The target is a PadR family transcriptional regulator from a Microthrixaceae bacterium.

Target sequence: MTQEEPGAPRRGAGRRGPGGHGGGRGGGPRRGGGRGRRGGARRGDARLAALTLLAEEPMHGYQIMNELADRTNGVWQPSPGSIYPILQQLTDEGLVACEKSEGRKVFSLTSDGEQAVAELQSDTPVWEQFIGTGDRVDLRTEVGSLAAAAKQVGMIGTTEQAAKAAEVIVEARKRLYQLLAE

Starting minibinder sequence: PSEEEVKRLEEEQMEALIERIRRRRRRRGGEDREGESEIEYLEDLLAELAAMPFEEFIEAHPYFFPFLERLQQ

Computed backbone of the complex, before any changes:
């Protein structure tokens, strides 16, 4: 019912242990019938994914987003609105610590967070449910080739050629983003 | 259009989005949790862009541009 709970955490509740109540809601991944399987991750999936990734190494919030997209070949591309609140919640629960450097927060597991991950019974990362859902074109090779070509033009081309190349790249970028809005 | 000019254009775009989100937050009396997360993400990206060559930034953030385009809609 309270899907958009503002998460107005009680000040005293902030020191409650990590295993205190998080799993008691019963709205697991199989809740919601077929709707949850239209390629969307549930909030519980994002929480588990963040913990599992941070068990590998400390990360920025954007790195967690990038990793999930990379590991699922773009099938799961979480938004800042889904990832950043989860990181804040995990921090409030004492499972994650945050250090800020140059305006960027780096998150890592605390000892309690490491214990919570160790108590997971599956060695299969939660994001694997999204892998391999189709034969997707791998744009990374094409982007790499474009970057190499652009570097050559910038290094050995004339000033006019470099200016034209910059215009081509900017236009291509805008055109690619417009594809997602069609 | 030098590397610095391209970086400046992207910075201006992100700063404009941040300002738009801040205006939206003011109209909603600060009740815009999604906007707070979007600002936090954009500020992380601004710091990243300032700290590395543009080519390196693009490779480190392959999914960032689709997000920006959605915010501009």
């Amino acid at each position: 019912m309270t899907q958009e709970e503002p998460g107005a955490p009680r000040r005293g509740a902030g020191r409650r242990g990590p295993g205190g109540h998080g799993g008691g809601r019963g709205g697991g991944p199989r809740r919601g019938g077929g709707r949850g399987r239209r390629g969307g991750a549930r909030r519980g999936d994002a929480r588990l994914a963040a913990l599992t990734l941070l068990a590998e190494e400390p990360m920025h919030g954007y790195q967690i987003m990038n990793e999930l997209a990379d590991r699922t070949n773009g099938v799961w591309q979480p938004s800042p609105g889904s990832i950043y609140p989860i990181l804040q919640q995990l921090t409030d629960e004492g499972l994650v610590a945050c250090e800020k450097s140059e305006g960027r927060k780096v998150f890592s597991l605390t000892s309690d967070g490491e214990q919570a991950v160790a108590e997971l019974q599956s060695d299969t990362p939660v994001w694997e449910q999204f892998i391999g859902t189709g034969d997707r074109v791998d744009l990374r090779t094409e982007v790499g080739s474009l970057a190499a070509a652009a570097k050559q033009v910038g290094m050995i081309g004339t000033t006019e050629q470099a200016a034209k190349a910059a215009e081509v790249i900017v236009e291509a970028r805008k055109r690619l983003y417009q594809l997602l809005a069609e | 259009p030098s590397e610095e000019e391209v970086k400046r254009l992207e910075e201006e775009q992100m700063e404009a989005l941040i300002e738009r989100i801040r205006r939206r937050r003011r109209r909603r009396g600060g009740e815009d949790r999604e906007g707070e997360s979007e600002i936090e993400y954009l500020e992380d990206l601004l710091a990243e862009l300032a700290a590395m060559p543009f080519e390196e930034f693009i490779e480190a953030h392959p999914y960032f541009f689709p997000f920006l385009e959605r915010l501009q809609q």

All structures and binding changes described here were predicted by computer, and none was measured.

The first design carried Tyr41Val, in the binder's second helix, and was expected to hurt binding severely. Tyr41 had rested against the target's Tyr62, Met65, Pro80 and Tyr84. With valine there, no reliable complex could be modelled. A short, branched side chain probably could not span the hydrophobic patch that the aromatic ring had covered.

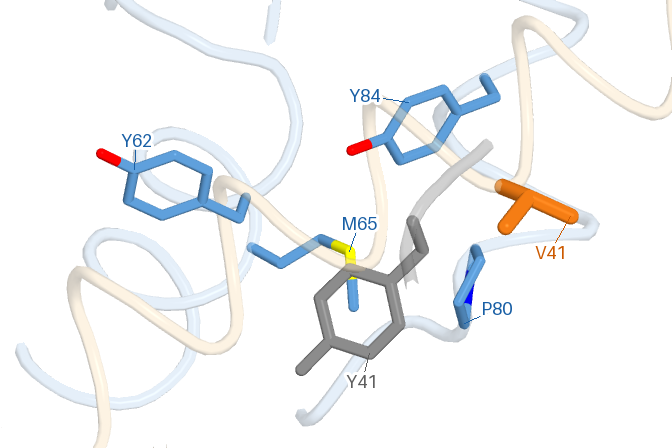
Tyr41Val beside the target's Tyr62, Met65, Pro80 and Tyr84, with the old side chain gray, the new one orange and target residues blue. These views use one predicted model apiece and draw its polar contacts as dashes; the description keeps to bonds found in a majority of the models.

Phe65Arg, in the fourth helix, was also expected to hurt badly. Phe65 had lain against the target's Arg173, with a backbone hydrogen bond to the target's Tyr177. The variant had no dependable placement, perhaps because a flexible, charged side chain could not reproduce the ring's fit.

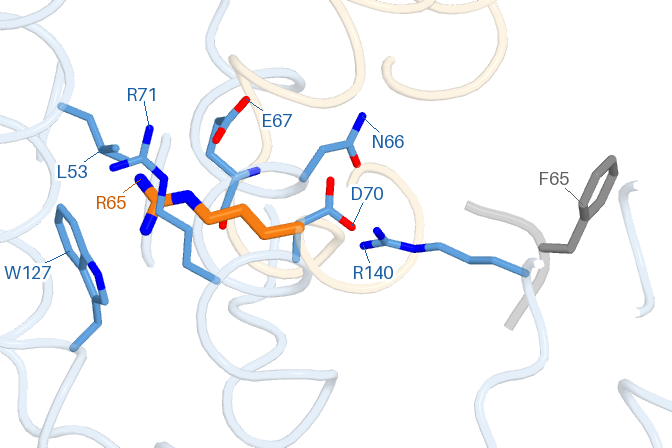
Phe65Arg with nearby target residues including Asn66, Asp70, Trp127 and Arg140.

At the next position, Pro66Ile was expected to help, and it gave a new best design so far. Proline had touched the target's Tyr177, whereas isoleucine met the target's Arg140 as the binder shifted. The binder's Leu45 also reached the target's Tyr62, and its Phe67 moved from the target's Pro80 to Met65. Isoleucine offers a larger hydrophobic surface and restores the backbone NH that proline lacks, and either could have contributed.

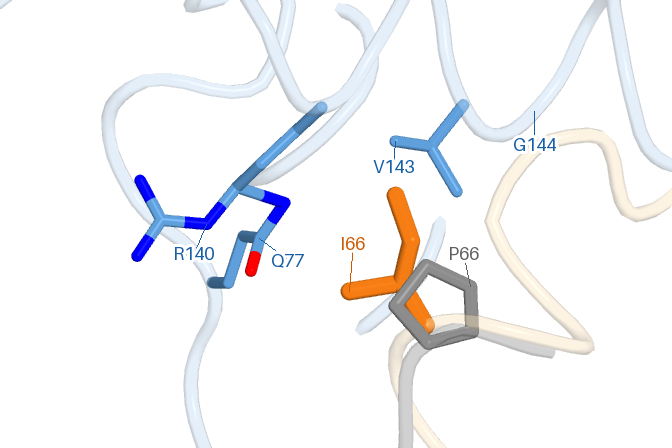
Pro66Ile with the target's Gln77, Arg140, Val143 and Gly144.

Adding Glu36Leu, in the second helix, was expected to hurt. Neither side chain made a lasting contact with the target, although the binder's first helix rearranged against the target's Gln152, Met155 and Ile156. The contacts gave no clear reason for the loss.

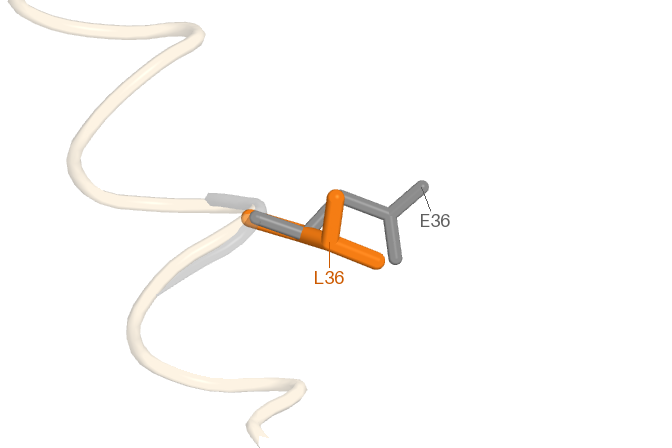
Glu36Leu, with no target residue close enough to be drawn.

The next design combined Glu10Ile, Phe54Tyr and Arg70Ser, and these too were expected to hurt. In the first helix, Glu10 had formed a salt bridge with the target's Lys151, while isoleucine only grazed the target's Gln152 and Ile156. In the third, Phe54 had leaned on the target's Lys151 and Met155, but tyrosine kept no stable contact. In the fourth, serine lost the hydrogen bond from Arg70 to the backbone of the target's Gln77. Each mutation gave something up, so none could be singled out.

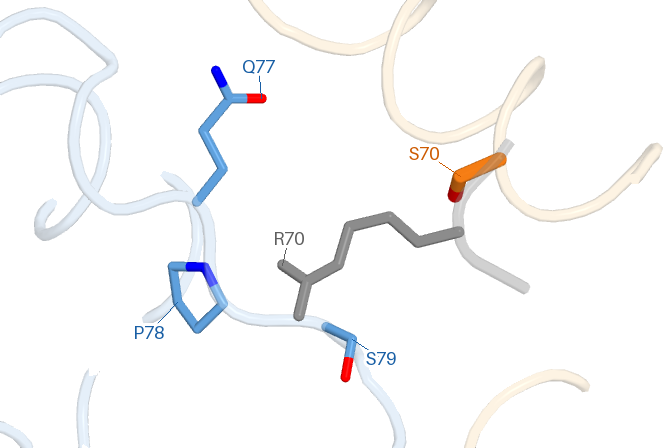
Arg70Ser with the target's Gln77, Pro78 and Ser79.

Glu31Asp was expected to make no real difference, and it was not kept. It shortened an acidic side chain in a loop that had no persistent hold on the target before or after. Elsewhere, the binder's Glu10 traded its salt bridge with the target's Lys151 for a hydrogen bond to Gln152, with no apparent net effect.

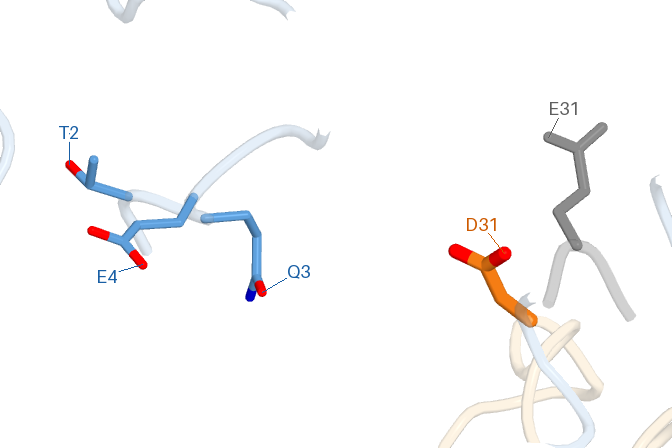
Glu31Asp with the target's Thr2, Gln3 and Glu4.

Together, Arg25Ala, Glu48Val and Phe67Trp were expected to help, and all three joined Pro66Ile in the best design so far. Position 25, in the first helix, stayed out of steady contact. In the second helix, Val48 gave up the glutamate's hydrogen bond to the target's Tyr62 but lay against both that ring and the target's Arg104. In the fourth, Trp67 kept the phenylalanine's contacts with the target's Met65 and Gln77 and extended over Pro78, Ser79 and Pro80. Broader coverage by the larger ring was a plausible benefit, but no design isolated it.

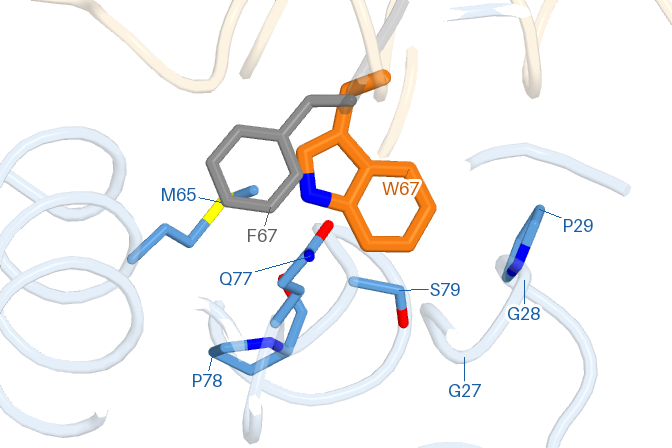
Phe67Trp with target residues including Met65, Gln77, Pro78 and Ser79.

A large setback came with Gly35Ala, Asp44Phe and Phe65Gln, which were expected to hurt so much that no trustworthy complex emerged. Gly35, in the second helix, had made no regular contact. Further along, Asp44 had sat against the target's Tyr62 and Arg104 and hydrogen-bonded to its Tyr84, a bond that phenylalanine's side chain cannot make. Phe65 had been touching the target's Arg173 and Tyr177. Losing either the acid or the ring might have been enough.

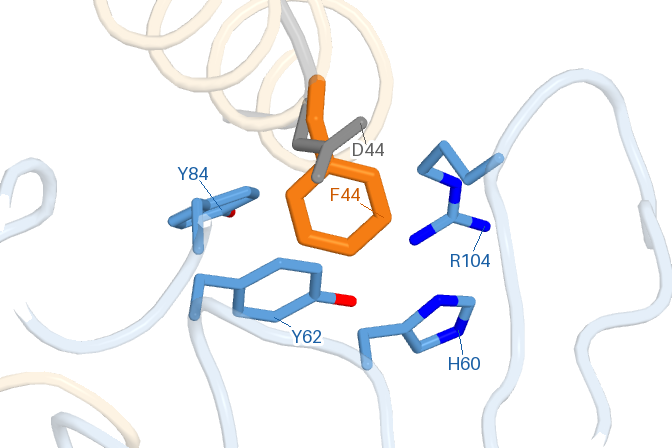
Asp44Phe with the target's His60, Tyr62, Tyr84 and Arg104.

Glu40Val, Pro62Tyr and Phe65Trp were likewise expected to hurt greatly, and the binder's placement became uncertain. Glu40, in the second helix, had rested on the target's Tyr84 and formed a salt bridge with its Lys105, which valine cannot do. The binder's Pro62 had no lasting contact, but may have shaped its loop. Tryptophan kept position 65 aromatic while adding bulk. The three effects could not be separated.

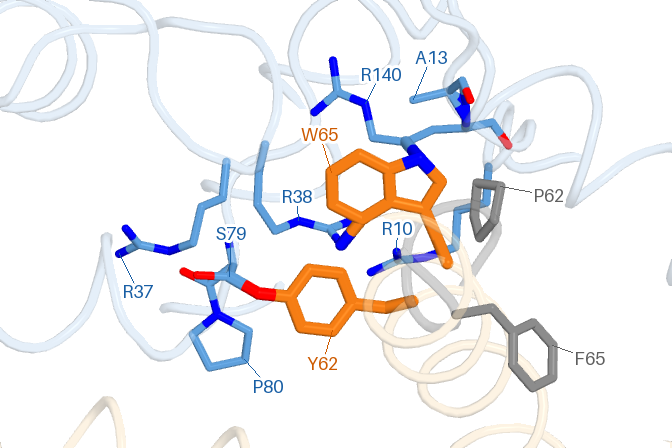
Phe65Trp and Pro62Tyr with target residues including Ser79, Pro80 and Arg140.

On its own, Glu34Arg in the second helix was expected to hurt substantially. Neither residue held on to the target, though the binder shifted and its Tyr63 lost a hydrogen bond to the backbone of the target's Ala69. That hardly explained so large a drop. Reversing a charge may have been unfavorable near this arginine-rich target.

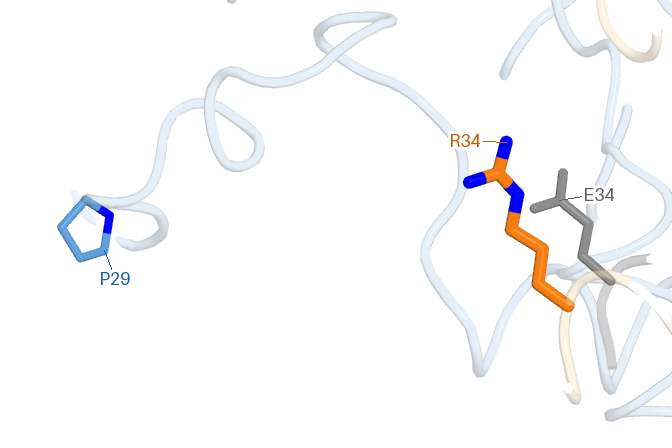
Glu34Arg with the target's Pro29.

Three mutations along the second helix, Glu40Tyr, Asp44Trp and Ala47Asp, were expected to hurt heavily. No convincing arrangement of the two proteins was found. Large aromatics had replaced the acids that bonded to the target's Lys105 and Tyr84, and a charged group had replaced the small alanine lying against the target's Arg104. Lost polar partners and crowding were both possible causes.

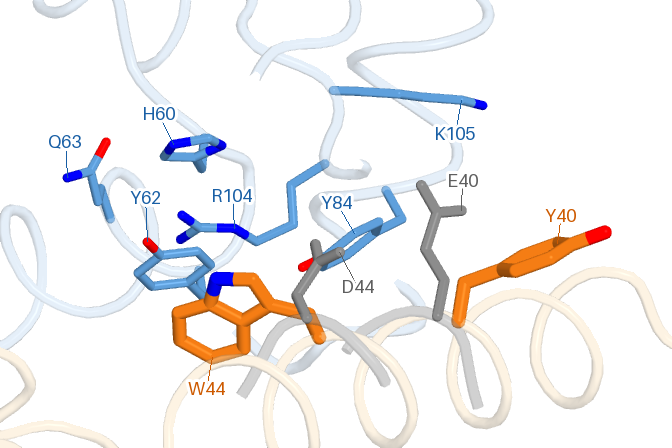
Asp44Trp and Glu40Tyr with target residues including Tyr62, Tyr84, Arg104 and Lys105.

Glu40Met, Ile66Leu and Glu69Ser were also expected to hurt sharply, again leaving no reliable complex. In the best design so far, Ile66 touched the target's Tyr177 and Leu180, and Glu69, also in the fourth helix, touched the target's Gln178. Methionine could not maintain the salt bridge to the target's Lys105. Every design that removed Glu40 had fared poorly, which suggested that its charge mattered, although each carried other mutations.

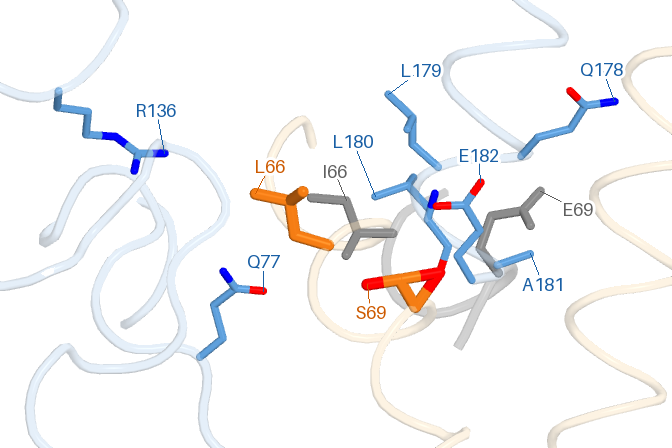
Ile66Leu and Glu69Ser with target residues including Gln178, Leu179, Leu180 and Ala181.

The single mutation Arg70Glu was expected to hurt by a wide margin. Arginine had hydrogen-bonded to the target's Gln77 and reached its Ala181, and glutamate kept neither contact. The binder's Asp44 also slipped off the target's Arg104. As with serine earlier, a shorter side chain lost the link to Gln77, suggesting a need for a long hydrogen-bond donor.

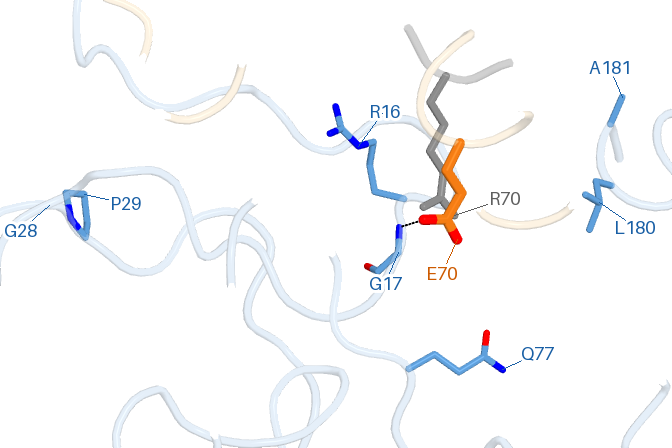
Arg70Glu with target residues including Gln77, Leu180 and Ala181.

Ser37Gly, in the second helix, was expected to help and was carried into the best design so far. Serine had pressed against the target's Pro80 and Tyr84, while glycine only brushed those residues and the neighboring Gly81 and Pro85. As the binder shifted, its Glu34 reached the target's Gly81 and its Tyr63 met the target's Asn66, though Tyr63 lost its hydrogen bond to the backbone of Ala69. Removing a side chain may have let the helix settle more comfortably.

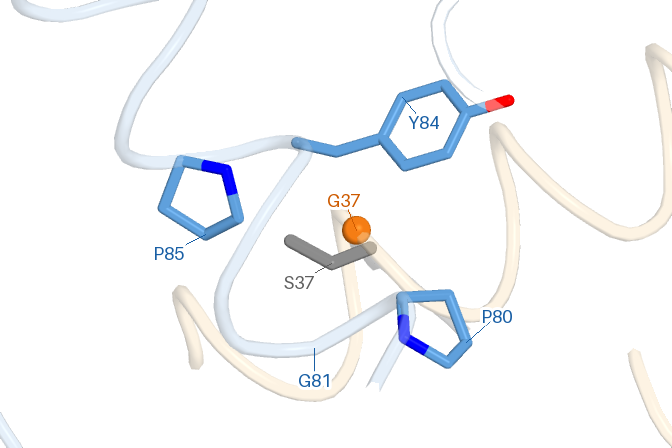
Ser37Gly with the target's Pro80, Gly81, Tyr84 and Pro85.

Leu45Met, in the same helix, was expected to hurt. Both side chains touched the target's Tyr62, but with methionine the binder moved and its Trp67 came away from the target's Met65, Pro78 and Ser79. A new hydrogen bond from the binder's His61 to the target's Asn66 apparently did not compensate. A conservative swap thus seemed to disturb packing on another helix.

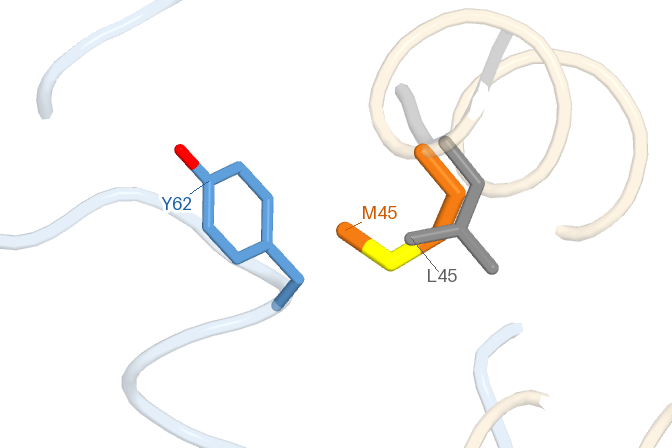
Leu45Met with the target's Tyr62.

When Leu45Met was combined with Leu9Met and Asp44Glu, the mutations were expected to hurt far more. Leu9, in the first helix, had no stable contact, and methionine only skimmed the target's Met155. Glu44 kept the hydrogen bond to the target's Tyr84 and the contact with its Tyr62, but no longer touched its Arg104. The binder's Trp67 lost the same contacts as with Leu45Met alone. The longer acid may have fitted less well, though Leu9Met could not be excluded.

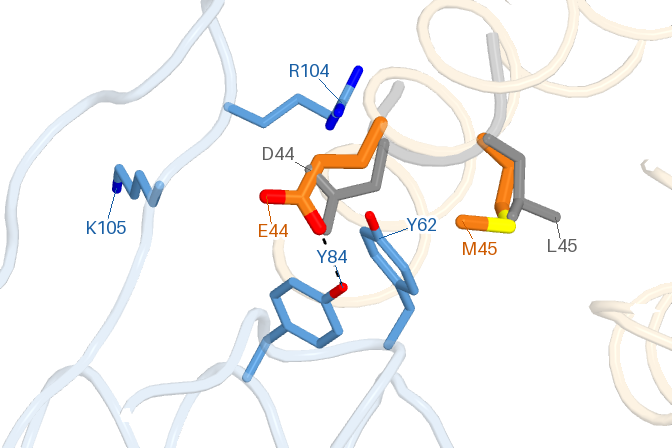
Asp44Glu and Leu45Met with the target's Tyr62, Tyr84, Arg104 and Lys105.

His61Gln, in the loop between the third and fourth helices, was expected to hurt severely. Histidine had lain against the target's Tyr62, and with glutamine the binder could not be placed with confidence. Glutamine can also form hydrogen bonds, so the flat ring may have been what mattered.

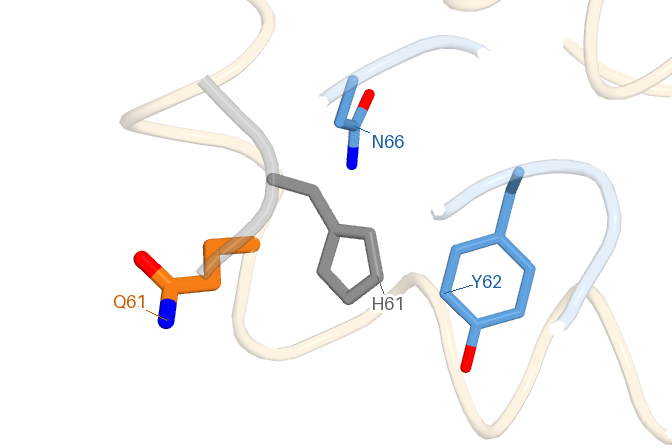
His61Gln with the target's Tyr62 and Asn66.

The best design overall carried Arg25Ala, Ser37Gly, Glu48Val, Pro66Ile and Phe67Trp. It was predicted to bind far better than the starting design, with a confidently modelled interface.

Final sequence: PSEEEVKRLEEEQMEALIERIRRRARRRGGEDREGEGEIEYLEDLLAVLAAMPFEEFIEAHPYFFIWLERLQQ

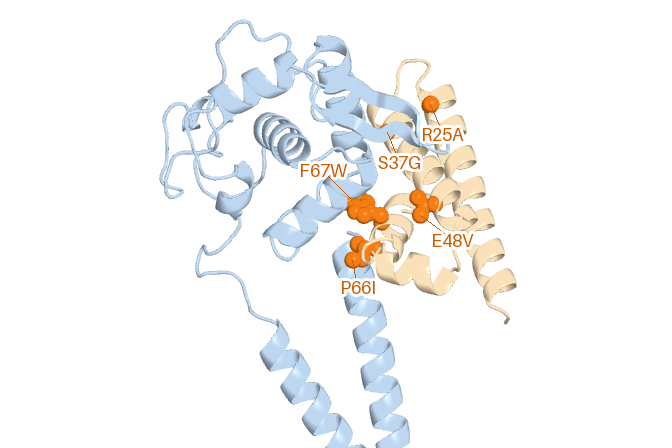
The final complex, with the target pale blue, the binder pale orange and the side chains that differ from the start as orange spheres.

The predictions favored a binder that covered the target's Tyr62, Met65, Pro80 and Tyr84 with closely fitted side chains. On the binder, this meant an aromatic tyrosine at 41, leucine at 45, a histidine ring at 61 and minimal bulk at 37. Valine at 48 and a broad tryptophan at 67 also suited this surface, though they were introduced together. Around that core, the favored designs kept Glu40 paired with the target's Lys105, a short Asp44 bonded to its Tyr84, and a long Arg70 reaching its Gln77. Hydrophobic isoleucine was preferred to proline at 66, where it finished against the target's Leu180. The binder's Tyr63, never mutated, contacted the target's Asn66, Ala69 and Asp70.

The predictions argued against shrinking the binder's Tyr41, exchanging Leu45 or His61 for more flexible residues, and reversing the charge at 34 or 70. Designs that replaced Glu40 or Asp44 also fared badly, though always with other mutations present. Finally, they favored leaving Phe65 alone: it was not among the final contacts, yet every design that replaced it lost a reliably modelled complex.